# Designing a minibinder against a phage virion morphogenesis protein

The target was a phage virion morphogenesis protein from Demosthenesvirus.

Target sequence: MAEISYTVDTKRVQLRVRAIEQRINASGMAAFFMSVGTNYLQGRAGARFAKGGDDASGKWQPLSPHTIRDKVQGGLDPRINIRTGAMKAYLENAPGYIIGGGAKGTSFGWPRASPSKDIQDRIRLAQFGSAALGIDRGDVARDVPARPVIAADASDMLTLAKLLDAYIGSK

Starting binder sequence: MKTIEERVEKLAANAALKPTTEPPPGSDDRFGIRFERGDNKPKTPEAKVWLREVRKILRRYLEE

Predicted starting complex, target first:
């Protein structure tokens, strides 16, 4: 169905197009995601740890009472996906990064710029679970389930678009 | 002479992104929500919502 919506391309419209292009060209979109987008996604990650998952990641499978007791007795944080807090701190604070790309464009994500291998391995284990990574736990009943720490859904994209709106129209 | 819709589509291409959590091929040490440049034919609910809302924002800015 064709939408009939015409506005003659006037000098005013051309000036508005130029102003918007300066905010959402490749560098502007990168700047948006590396600052505003990163802050949003870091906040989502922090809330996800505090609540044991969310709508984007799914609710994380609870820890057994034995696991909780062992953590508490060892002086560790008993919350799901938390021991010393290192993975949580990384996901809440790591700066955004831009993956340069060829014809398919540019990507944004969490960087590897300050990762330890230990933190990377813990993110992989949480994200996919031991079975998907091929890690033999000696017993299928001891497999670690996936408890994704990195996630976004359609609701997150709606919020990011509202943030982009504010970014474009800041006065 | 161009229409508002033609201007919106051109501008939206700059912001058209496709979120994904899959690792890039050949990279086993990077994780994140990646926003790859998409096209005008988004496949996932996330990409559809993003493109729809970006187009709506741009249309509003050009029509006011």
């Amino acid at each position: 169905m064709a939408e009939i919506s015409y506005t003659v391309d006037t000098k005013r419209v051309q000036l508005r197009v130029r102003a918007i292009e300066q905010r959402i060209n490749a560098s502007g979109m990168a700047a948006f995601f590396m600052s505003v987008g990163t802050n949003y996604l870091q906040g989502r990650a922090g809330a996800r740890f505090a609540k044991g998952g969310d709508d984007a990641s799914g609710k994380w499978q609870p820890l057994s009472p034995h696991t909780i007791r062992d953590k508490v007795q060892g002086g560790l944080d008993p919350r799901i996906n938390i021991r010393t807090g290192a993975m949580k701190a990384y996901l809440e604070n790591a700066p955004g990064y831009i993956i340069g790309g060829g014809a398919k464009g540019t990507s944004f994500g969490w960087p590897r710029a300050s990762p330890s291998k230990d933190i990377q391995d813990r993110i992989r284990l949480a994200q996919f679970g031991s079975a998907a990574l091929g890690i033999d736990r000696g017993d299928v009943a001891r497999d670690v389930p996936a408890r994704p720490v990195i996630a976004a859904d359609a609701s997150d994209m709606l919020t990011l678009a509202k943030l982009l709106d504010a970014y474009i129209g800041s006065k | 002479m161009k229409t508002i819709e033609e201007r919106v589509e051109k501008l939206a291409a700059n912001a058209a992104l496709k979120p994904t959590t899959e690792p890039p091929p050949g990279s086993d040490d990077r994780f994140g929500i990646r926003f790859e440049r998409g096209d005008n034919k988004p496949k996932t609910p996330e990409a559809k919502v993003w493109l729809r809302e970006v187009r709506k924002i741009l249309r509003r800015y050009l029509e006011e």

Every structure and every effect on binding described here was predicted by computation, not measured.

## 1. Val49→Asn

Val49, in the binder's second helix, rested against the target's Ala154, Met157 and Leu158. Val49→Asn was predicted to be binding-neutral, and the starting design remained the running best. Asparagine made no lasting contact, and the binder's Glu46 also let go of the target, suggesting that this patch contributed little.

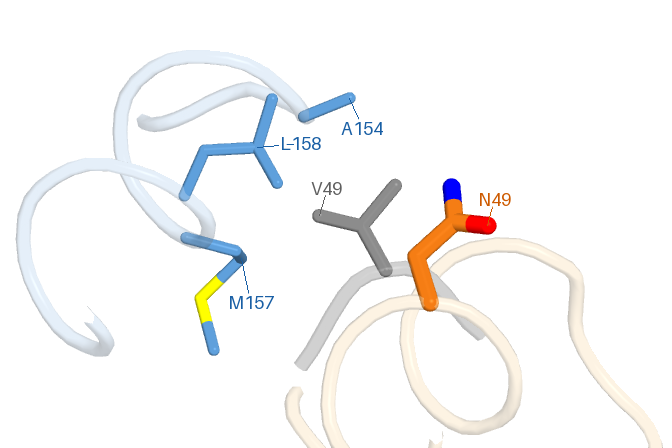
Val49→Asn beside target Ala154, Met157 and Leu158, with the old side chain gray, the new one orange and target residues blue. Throughout, dashed lines are the polar contacts of just the one model drawn; the text goes by what most predictions agree on, which may be fewer bonds.

## 2. Met1→Val, Leu11→Trp and Ala15→Val

The binder's Met1 only grazed the target. In the first helix, Leu11 lay against target Val17, Ile20, Glu21 and Ile24, and Ala15 against target Met29. Predicted binding by this mutant resembled that of the running best, and it was not kept. Trp11 added a hydrogen bond to target Glu21 and Val15 reached target Ile24, without evident net benefit.

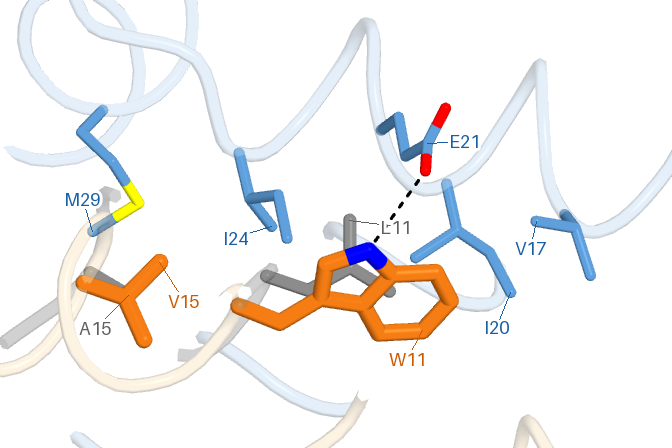
Leu11→Trp and Ala15→Val with target Val17, Ile20, Glu21, Ile24 and Met29.

## 3. Glu5→Lys and Arg37→Asp

Glu5, in the binder's first helix, had no stable partner, while Arg37, in its second strand, shared a backbone hydrogen bond with target Lys104. The mutant was predicted to lose affinity and was dropped. The binder shifted, and Asp37 only brushed Lys104. The missing bond may have mattered, but the two charge reversals were not tested separately.

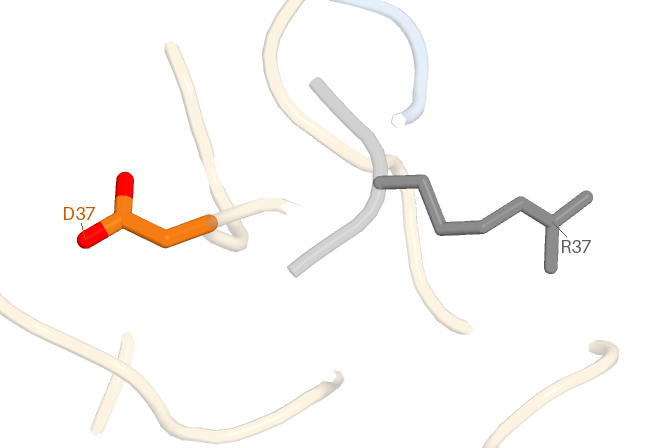
Arg37→Asp, with the old binder laid onto the new pose.

## 4. Phe31→Val

Phe31, in a binder loop, touched target Ile123, Arg124 and Phe128. The predicted outcome for Phe31→Val, compared with the running best, was a gain, and the replacement was carried forward. Valine kept those partners and added target Gln127 and Ile150. The compact, branched side chain probably settled into this largely hydrophobic pocket more readily than the ring.

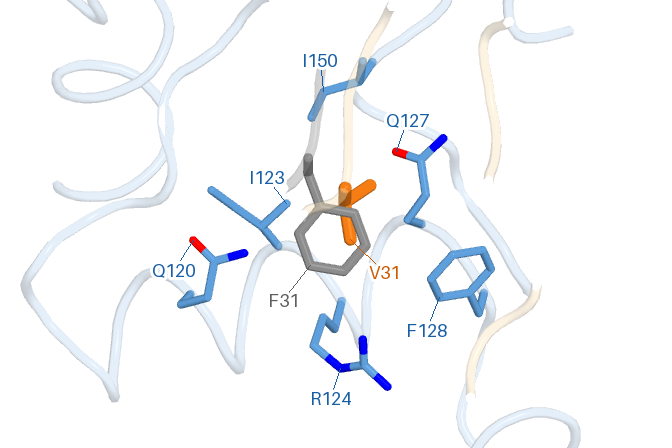
Phe31→Val among target Ile123, Arg124, Gln127, Phe128 and Ile150.

## 5. Ile33→Ser and Arg34→Gln

In the binder's second strand, Ile33 paired with the backbone of target Trp110 and packed against Trp110, Ile150, Ala151 and Ala152. Its neighbor Arg34 touched target Ile99. Modelled binding after these replacements was reduced, and neither was kept. In a shifted pose, Ser33 had no steady partner and Gln34 merely skimmed target Ala152. Serine was probably too small and polar for this site, although Gln34 may have shared the blame.

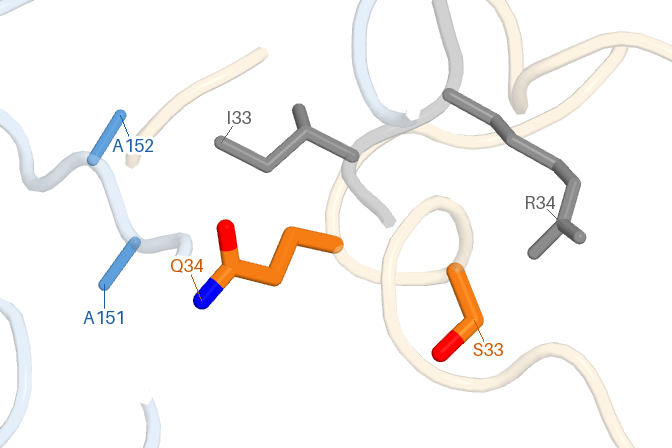
Ile33→Ser and Arg34→Gln near target Ala151 and Ala152, with the old binder laid onto the new pose.

## 6. Val31→Tyr, Val49→Trp and Leu62→Tyr

The binder's Val31 occupied the pocket around target Ile123. In the second helix, Val49 touched target Ala154, Met157 and Leu158, and Leu62 touched target Arg16, Val17 and Ile20. Together, the replacements were a large predicted loss for binding and were discarded. The binder moved, and although Tyr31 hydrogen-bonded to target Trp110 and Arg124, each new ring lost some of its predecessor's packing. Their combined bulk may have prevented a close fit.

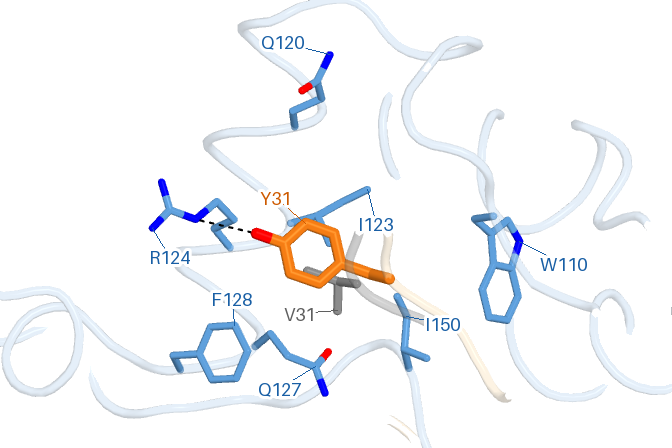
Val31→Tyr with target Trp110, Ile123, Arg124, Gln127, Phe128 and Ile150.

## 7. Ile33→Val and Glu46→Pro

The binder's Ile33 sat against target Trp110 and Ile150 to Ala152, while Glu46, in the second helix, touched target Asp153 and Met157. Predicted binding by this mutant trailed far behind that of the running best, which stayed in place. The binder could not be positioned reliably, so no contacts explained the result. Proline can disrupt a helix and valine fills less space than isoleucine, and either might have contributed.

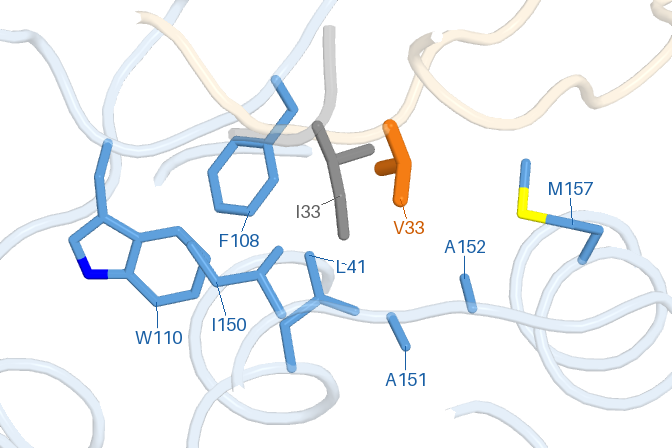
Ile33→Val with target Leu41, Phe108, Trp110, Ile150 and Ala152.

## 8. Ile4→Met, Ala15→Phe and Glu53→Leu

In the binder's first helix, Ile4 touched target Tyr6 and Val13, and Ala15 touched target Met29. Glu53, in the second, lay on target Leu158 and Ala161. The mutant was predicted to lose much affinity and was set aside. Met4 disengaged, Phe15 added target Ile24, and Leu53 kept the same partners. The binder's Asn14 and Leu17 lost packing, perhaps through crowding by Phe15, though no single cause was isolated.

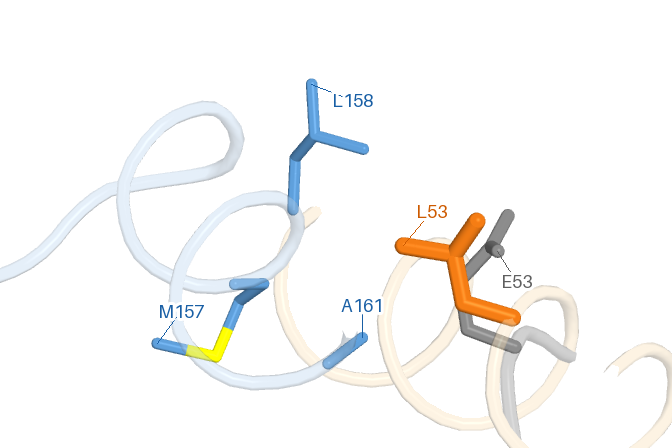
Glu53→Leu beside target Met157, Leu158 and Ala161.

## 9. Glu5→Phe, Val31→Thr and Leu62→Gln

The binder's Glu5 had no regular partner, whereas Val31 filled its pocket and Leu62 lay on target Arg16, Val17 and Ile20. The computed outcome against the running best was a large loss, and the mutant was dropped. The pose changed, Thr31 retained only target Ile123, and neither Phe5 nor Gln62 held a contact. Putting polar groups at two hydrophobic sites was a plausible cause.

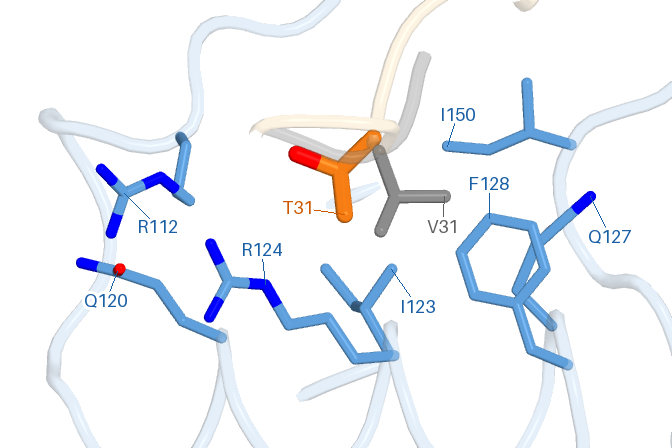
Val31→Thr among target Ile123, Arg124, Gln127, Phe128 and Ile150.

## 10. Asn40→Leu and Tyr61→His

Asn40, in a binder loop, made no steady contact. Tyr61, in the second helix, hydrogen-bonded to target Asp165 and Gly169 and packed against Ile168 and Gly169. Predicted binding after these replacements was improved, and the mutant became the running best. His61 kept a hydrogen bond to Asp165 and the packing on Ile168, while Leu40 stayed unengaged. The contacts did not explain the gain, and neither replacement could be credited alone.

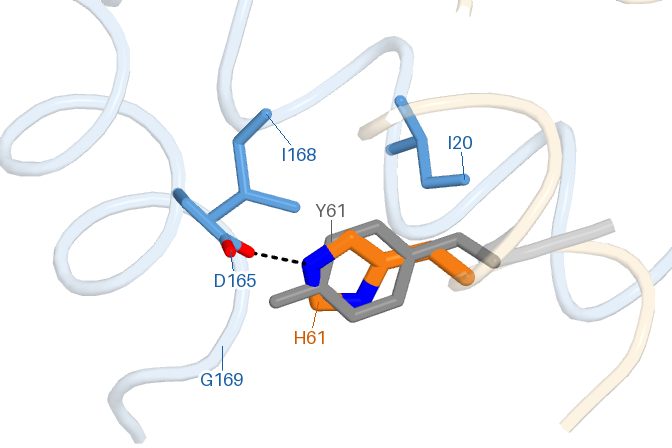
Tyr61→His with target Ile20, Asp165, Ile168 and Gly169.

## 11. Leu11→Phe, Arg30→His and Ile57→Thr

The binder's Leu11 touched target Ile20, Glu21 and Ile24, its loop residue Arg30 touched target Tyr97, and Ile57, in its second helix, touched target Ala161 and Asp165. The combination was a predicted loss for binding and was not kept. Phe11 added target Val17, but His30 left Tyr97 and Thr57 left Ala161. The packing lost may have outweighed the packing gained.

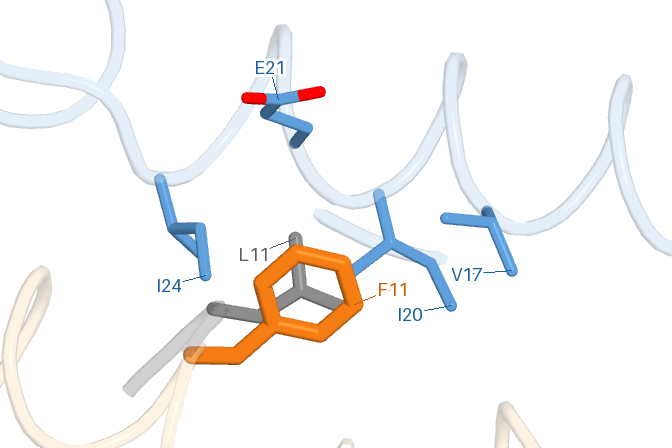
Leu11→Phe beside target Val17, Ile20, Glu21 and Ile24.

## 12. Val31→Phe, Gly32→Pro and His61→Tyr

The binder's Val31 sat in its pocket, the adjacent Gly32 grazed target Trp110, Pro111 and Ile150, and His61 engaged target Asp165 and Ile168. Modelled binding by this mutant trailed that of the running best, so it was discarded. Tyr61 recovered its earlier bonds. Pro32 packed against target Trp110, Gln127 and Ile150, while Phe31 moved to target Ile99, Ser107 and Gly109. Proline's rigid backbone may have redirected the loop.

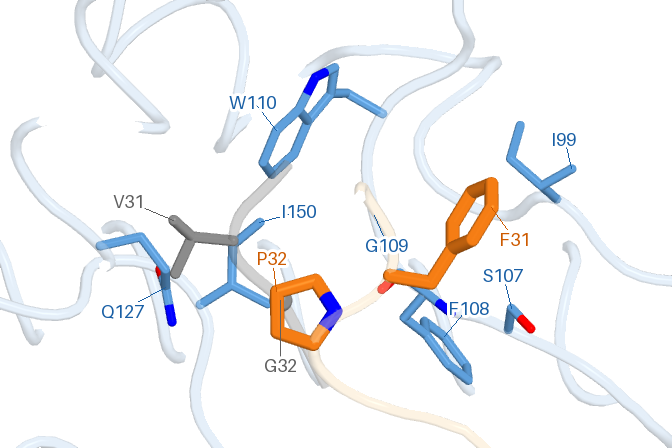
Val31→Phe and Gly32→Pro near target Ile99, Ser107, Trp110 and Ile150, with the old binder laid onto the new pose.

## 13. Ala15→Ile, Gly38→Thr and Glu64→Gln

The binder's Ala15 touched target Met29, its loop residue Gly38 had no stable partner, and its terminal Glu64 made a backbone hydrogen bond with target Arg16. The mutant was predicted to gain affinity and became the running best. Ile15 spanned target Ile24 and Met29, while contacts at the other two positions were unchanged. Fuller hydrophobic packing may have helped, but valine and phenylalanine had also reached Ile24 in mutants that brought no gain, so the credit remained uncertain.

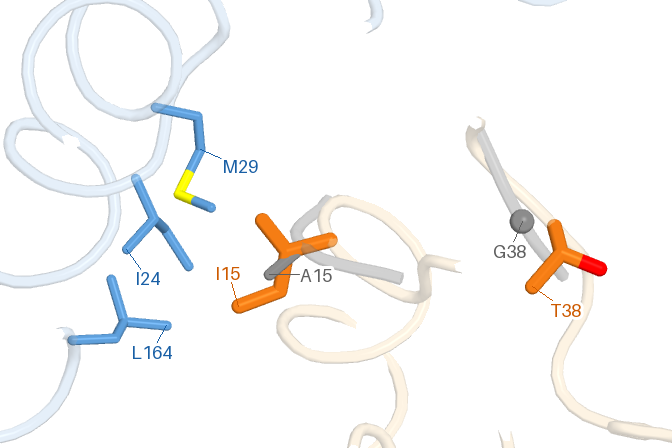
Ala15→Ile and Gly38→Thr with target Ile24, Met29 and Leu164.

## 14. Val31→Phe and His61→Arg

The binder's Val31 held its pocket, and His61 touched target Ile20 and Ile168 while hydrogen-bonding to Asp165. The predicted outcome, relative to the running best, was a wash, and neither replacement was kept. Phe31 lost most of the pocket, touching target Ala113, Gln120 and Ile123, while Arg61 formed a salt bridge with Asp165. The charge pairing may have offset a poorer fit in the loop.

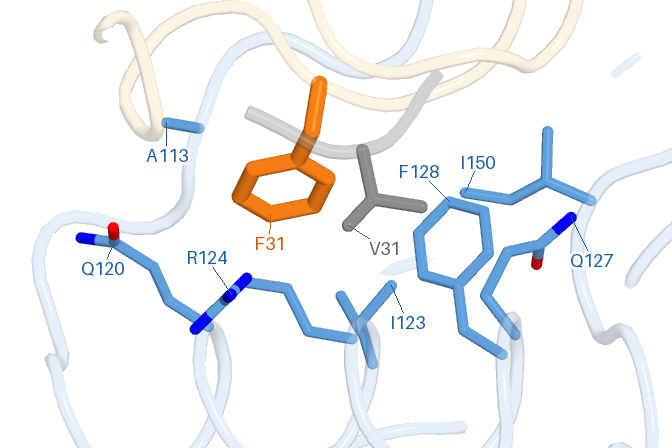
Val31→Phe with target Ala113, Gln120, Ile123, Phe128 and Ile150.

## 15. Gly32→Val, Trp50→Ile and Val54→Tyr

Trp50, in the binder's second helix, covered target Met157, Leu160, Ala161 and Leu164. The binder's nearby Val54 and its loop residue Gly32 made only glancing contacts. Computed binding after these replacements was sharply reduced, and the mutant was dropped. Ile50 touched target Ala154, Met157 and Leu158, Tyr54 took over Ala161 and Leu164, and Val32 met target Gly109 and Trp110. Losing either the broad tryptophan ring or the flexible glycine could have been costly.

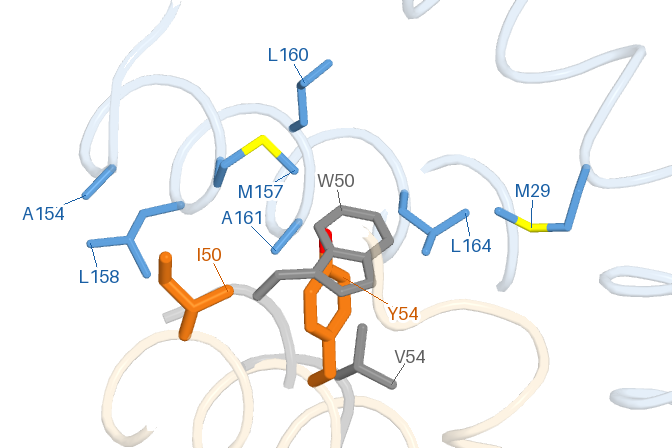
Trp50→Ile and Val54→Tyr with target Ala154, Met157, Leu158, Leu160, Ala161 and Leu164.

## 16. Phe35→Ser

Phe35, in the binder's second strand, nestled among target Phe33, Leu41, Phe108, Met157 and Leu160 and paired with the backbone of Phe108. Phe35→Ser was a large predicted loss for binding and was not kept. Serine only skimmed target Thr106 and Ser107, and as the binder shifted, its Val31 and Ile33 lost contacts too. This single replacement suggested that the ring anchored the strand in a hydrophobic cavity.

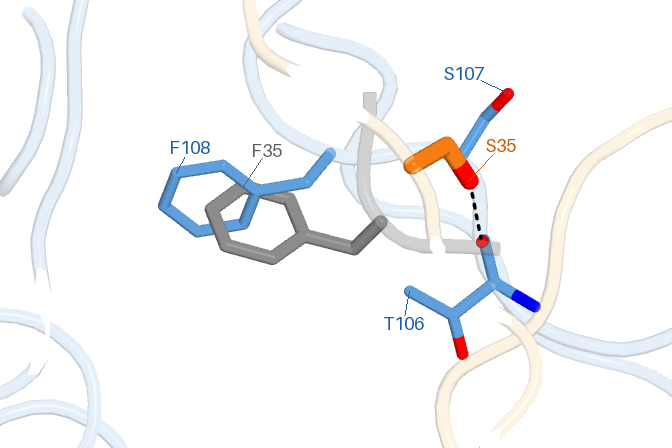
Phe35→Ser near target Thr106, Ser107 and Phe108, with the old binder laid onto the new pose.

## 17. Val31→Ile

The binder's Val31 touched target Ile123, Arg124, Gln127, Phe128 and Ile150. The Val31→Ile mutant was expected to keep the affinity of the running best, and valine stayed. Isoleucine retained all those partners except Ile150, so the pocket apparently accepted either branched hydrophobic residue.

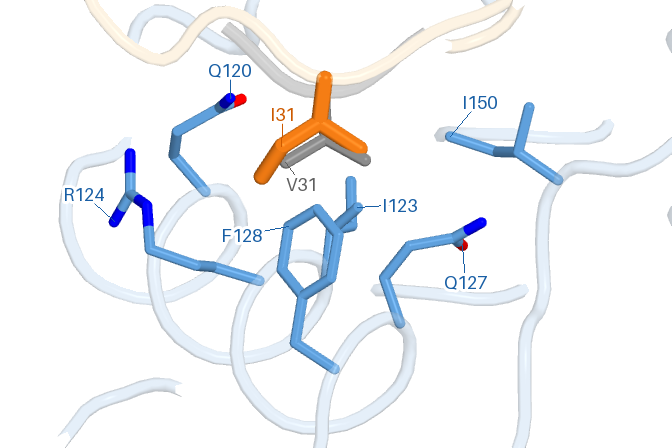
Val31→Ile among target Ile123, Arg124, Gln127, Phe128 and Ile150.

## 18. Ile4→Val

Ile4, early in the binder's first helix, leaned on target Val13. Predicted binding by the Ile4→Val mutant came out level with the running best, and isoleucine stayed. The shorter valine made no lasting contact, implying that this packing was dispensable.

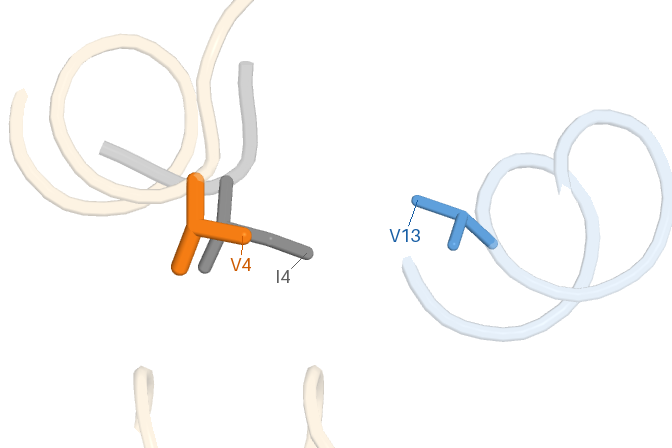
Ile4→Val beside target Val13.

## 19. Asp29→Gln and Arg30→Leu

In the binder's loop, Asp29 made a backbone hydrogen bond with target Gln120, and Arg30 lay on target Tyr97. The modelled outcome against the running best was a wash, and the mutant was not adopted. Gln29 reached target Ile99 and Ser107, while Leu30 paired with the backbone of target Trp110 and packed around Arg112, Ile123 and Arg124. The binder's Ile33 lost its own bond to Trp110, so the loop seemed to have traded one set of contacts for a comparable one.

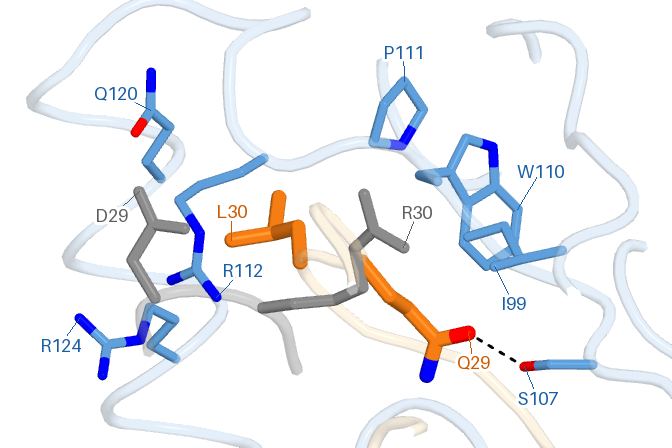
Asp29→Gln and Arg30→Leu with target Ile99, Ser107, Trp110, Arg112, Gln120 and Arg124.

## What the target wanted from a binder

The best design overall was mutant 13, which carried Ala15→Ile, Phe31→Val, Gly38→Thr, Asn40→Leu, Tyr61→His and Glu64→Gln. It was predicted to bind far better than the starting design, with a confidently modelled interface.

Final binder sequence: MKTIEERVEKLAANIALKPTTEPPPGSDDRVGIRFERTDLKPKTPEAKVWLREVRKILRRHLEQ

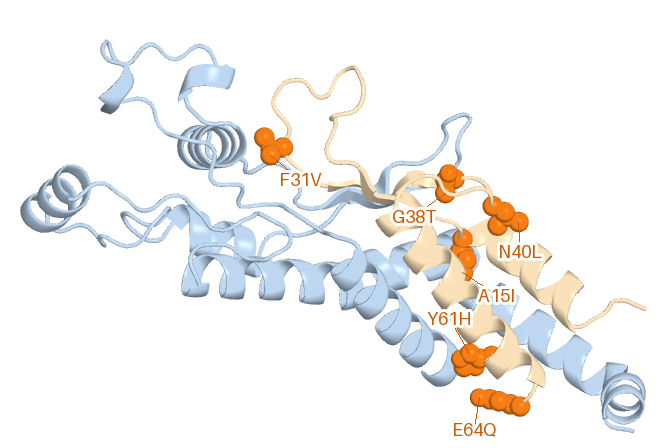
The final complex, with the target pale blue, the binder pale orange and side chains that differ from the start as orange spheres.

The predictions favored a binder strand paired with the target backbone at Phe108 and Trp110 and secured by hydrophobic side chains. The clearest evidence was for a large nonpolar residue at binder position 35, here phenylalanine, and for valine or isoleucine at position 31. The binder's Ile33, Trp50 and Leu62, along with its flexible Gly32, also appeared worth preserving, although they were only replaced in combinations.

Along the binder's helices, the favored design placed isoleucine at position 15 against target Ile24 and Met29, and offered target Asp165 a salt bridge from Arg60 and a hydrogen bond from His61. Binder positions 4 and 49 each gave up their contacts at no evident predicted cost.

The predictions disfavored serine at binder position 35. They also went against combinations that put polar residues at 31, 33 or 62, proline at 32 or 46, or bulky rings at 31, 49 and 62 together. Extra contacts alone did not ensure a predicted gain, and the favored designs kept the main hydrophobic pockets filled.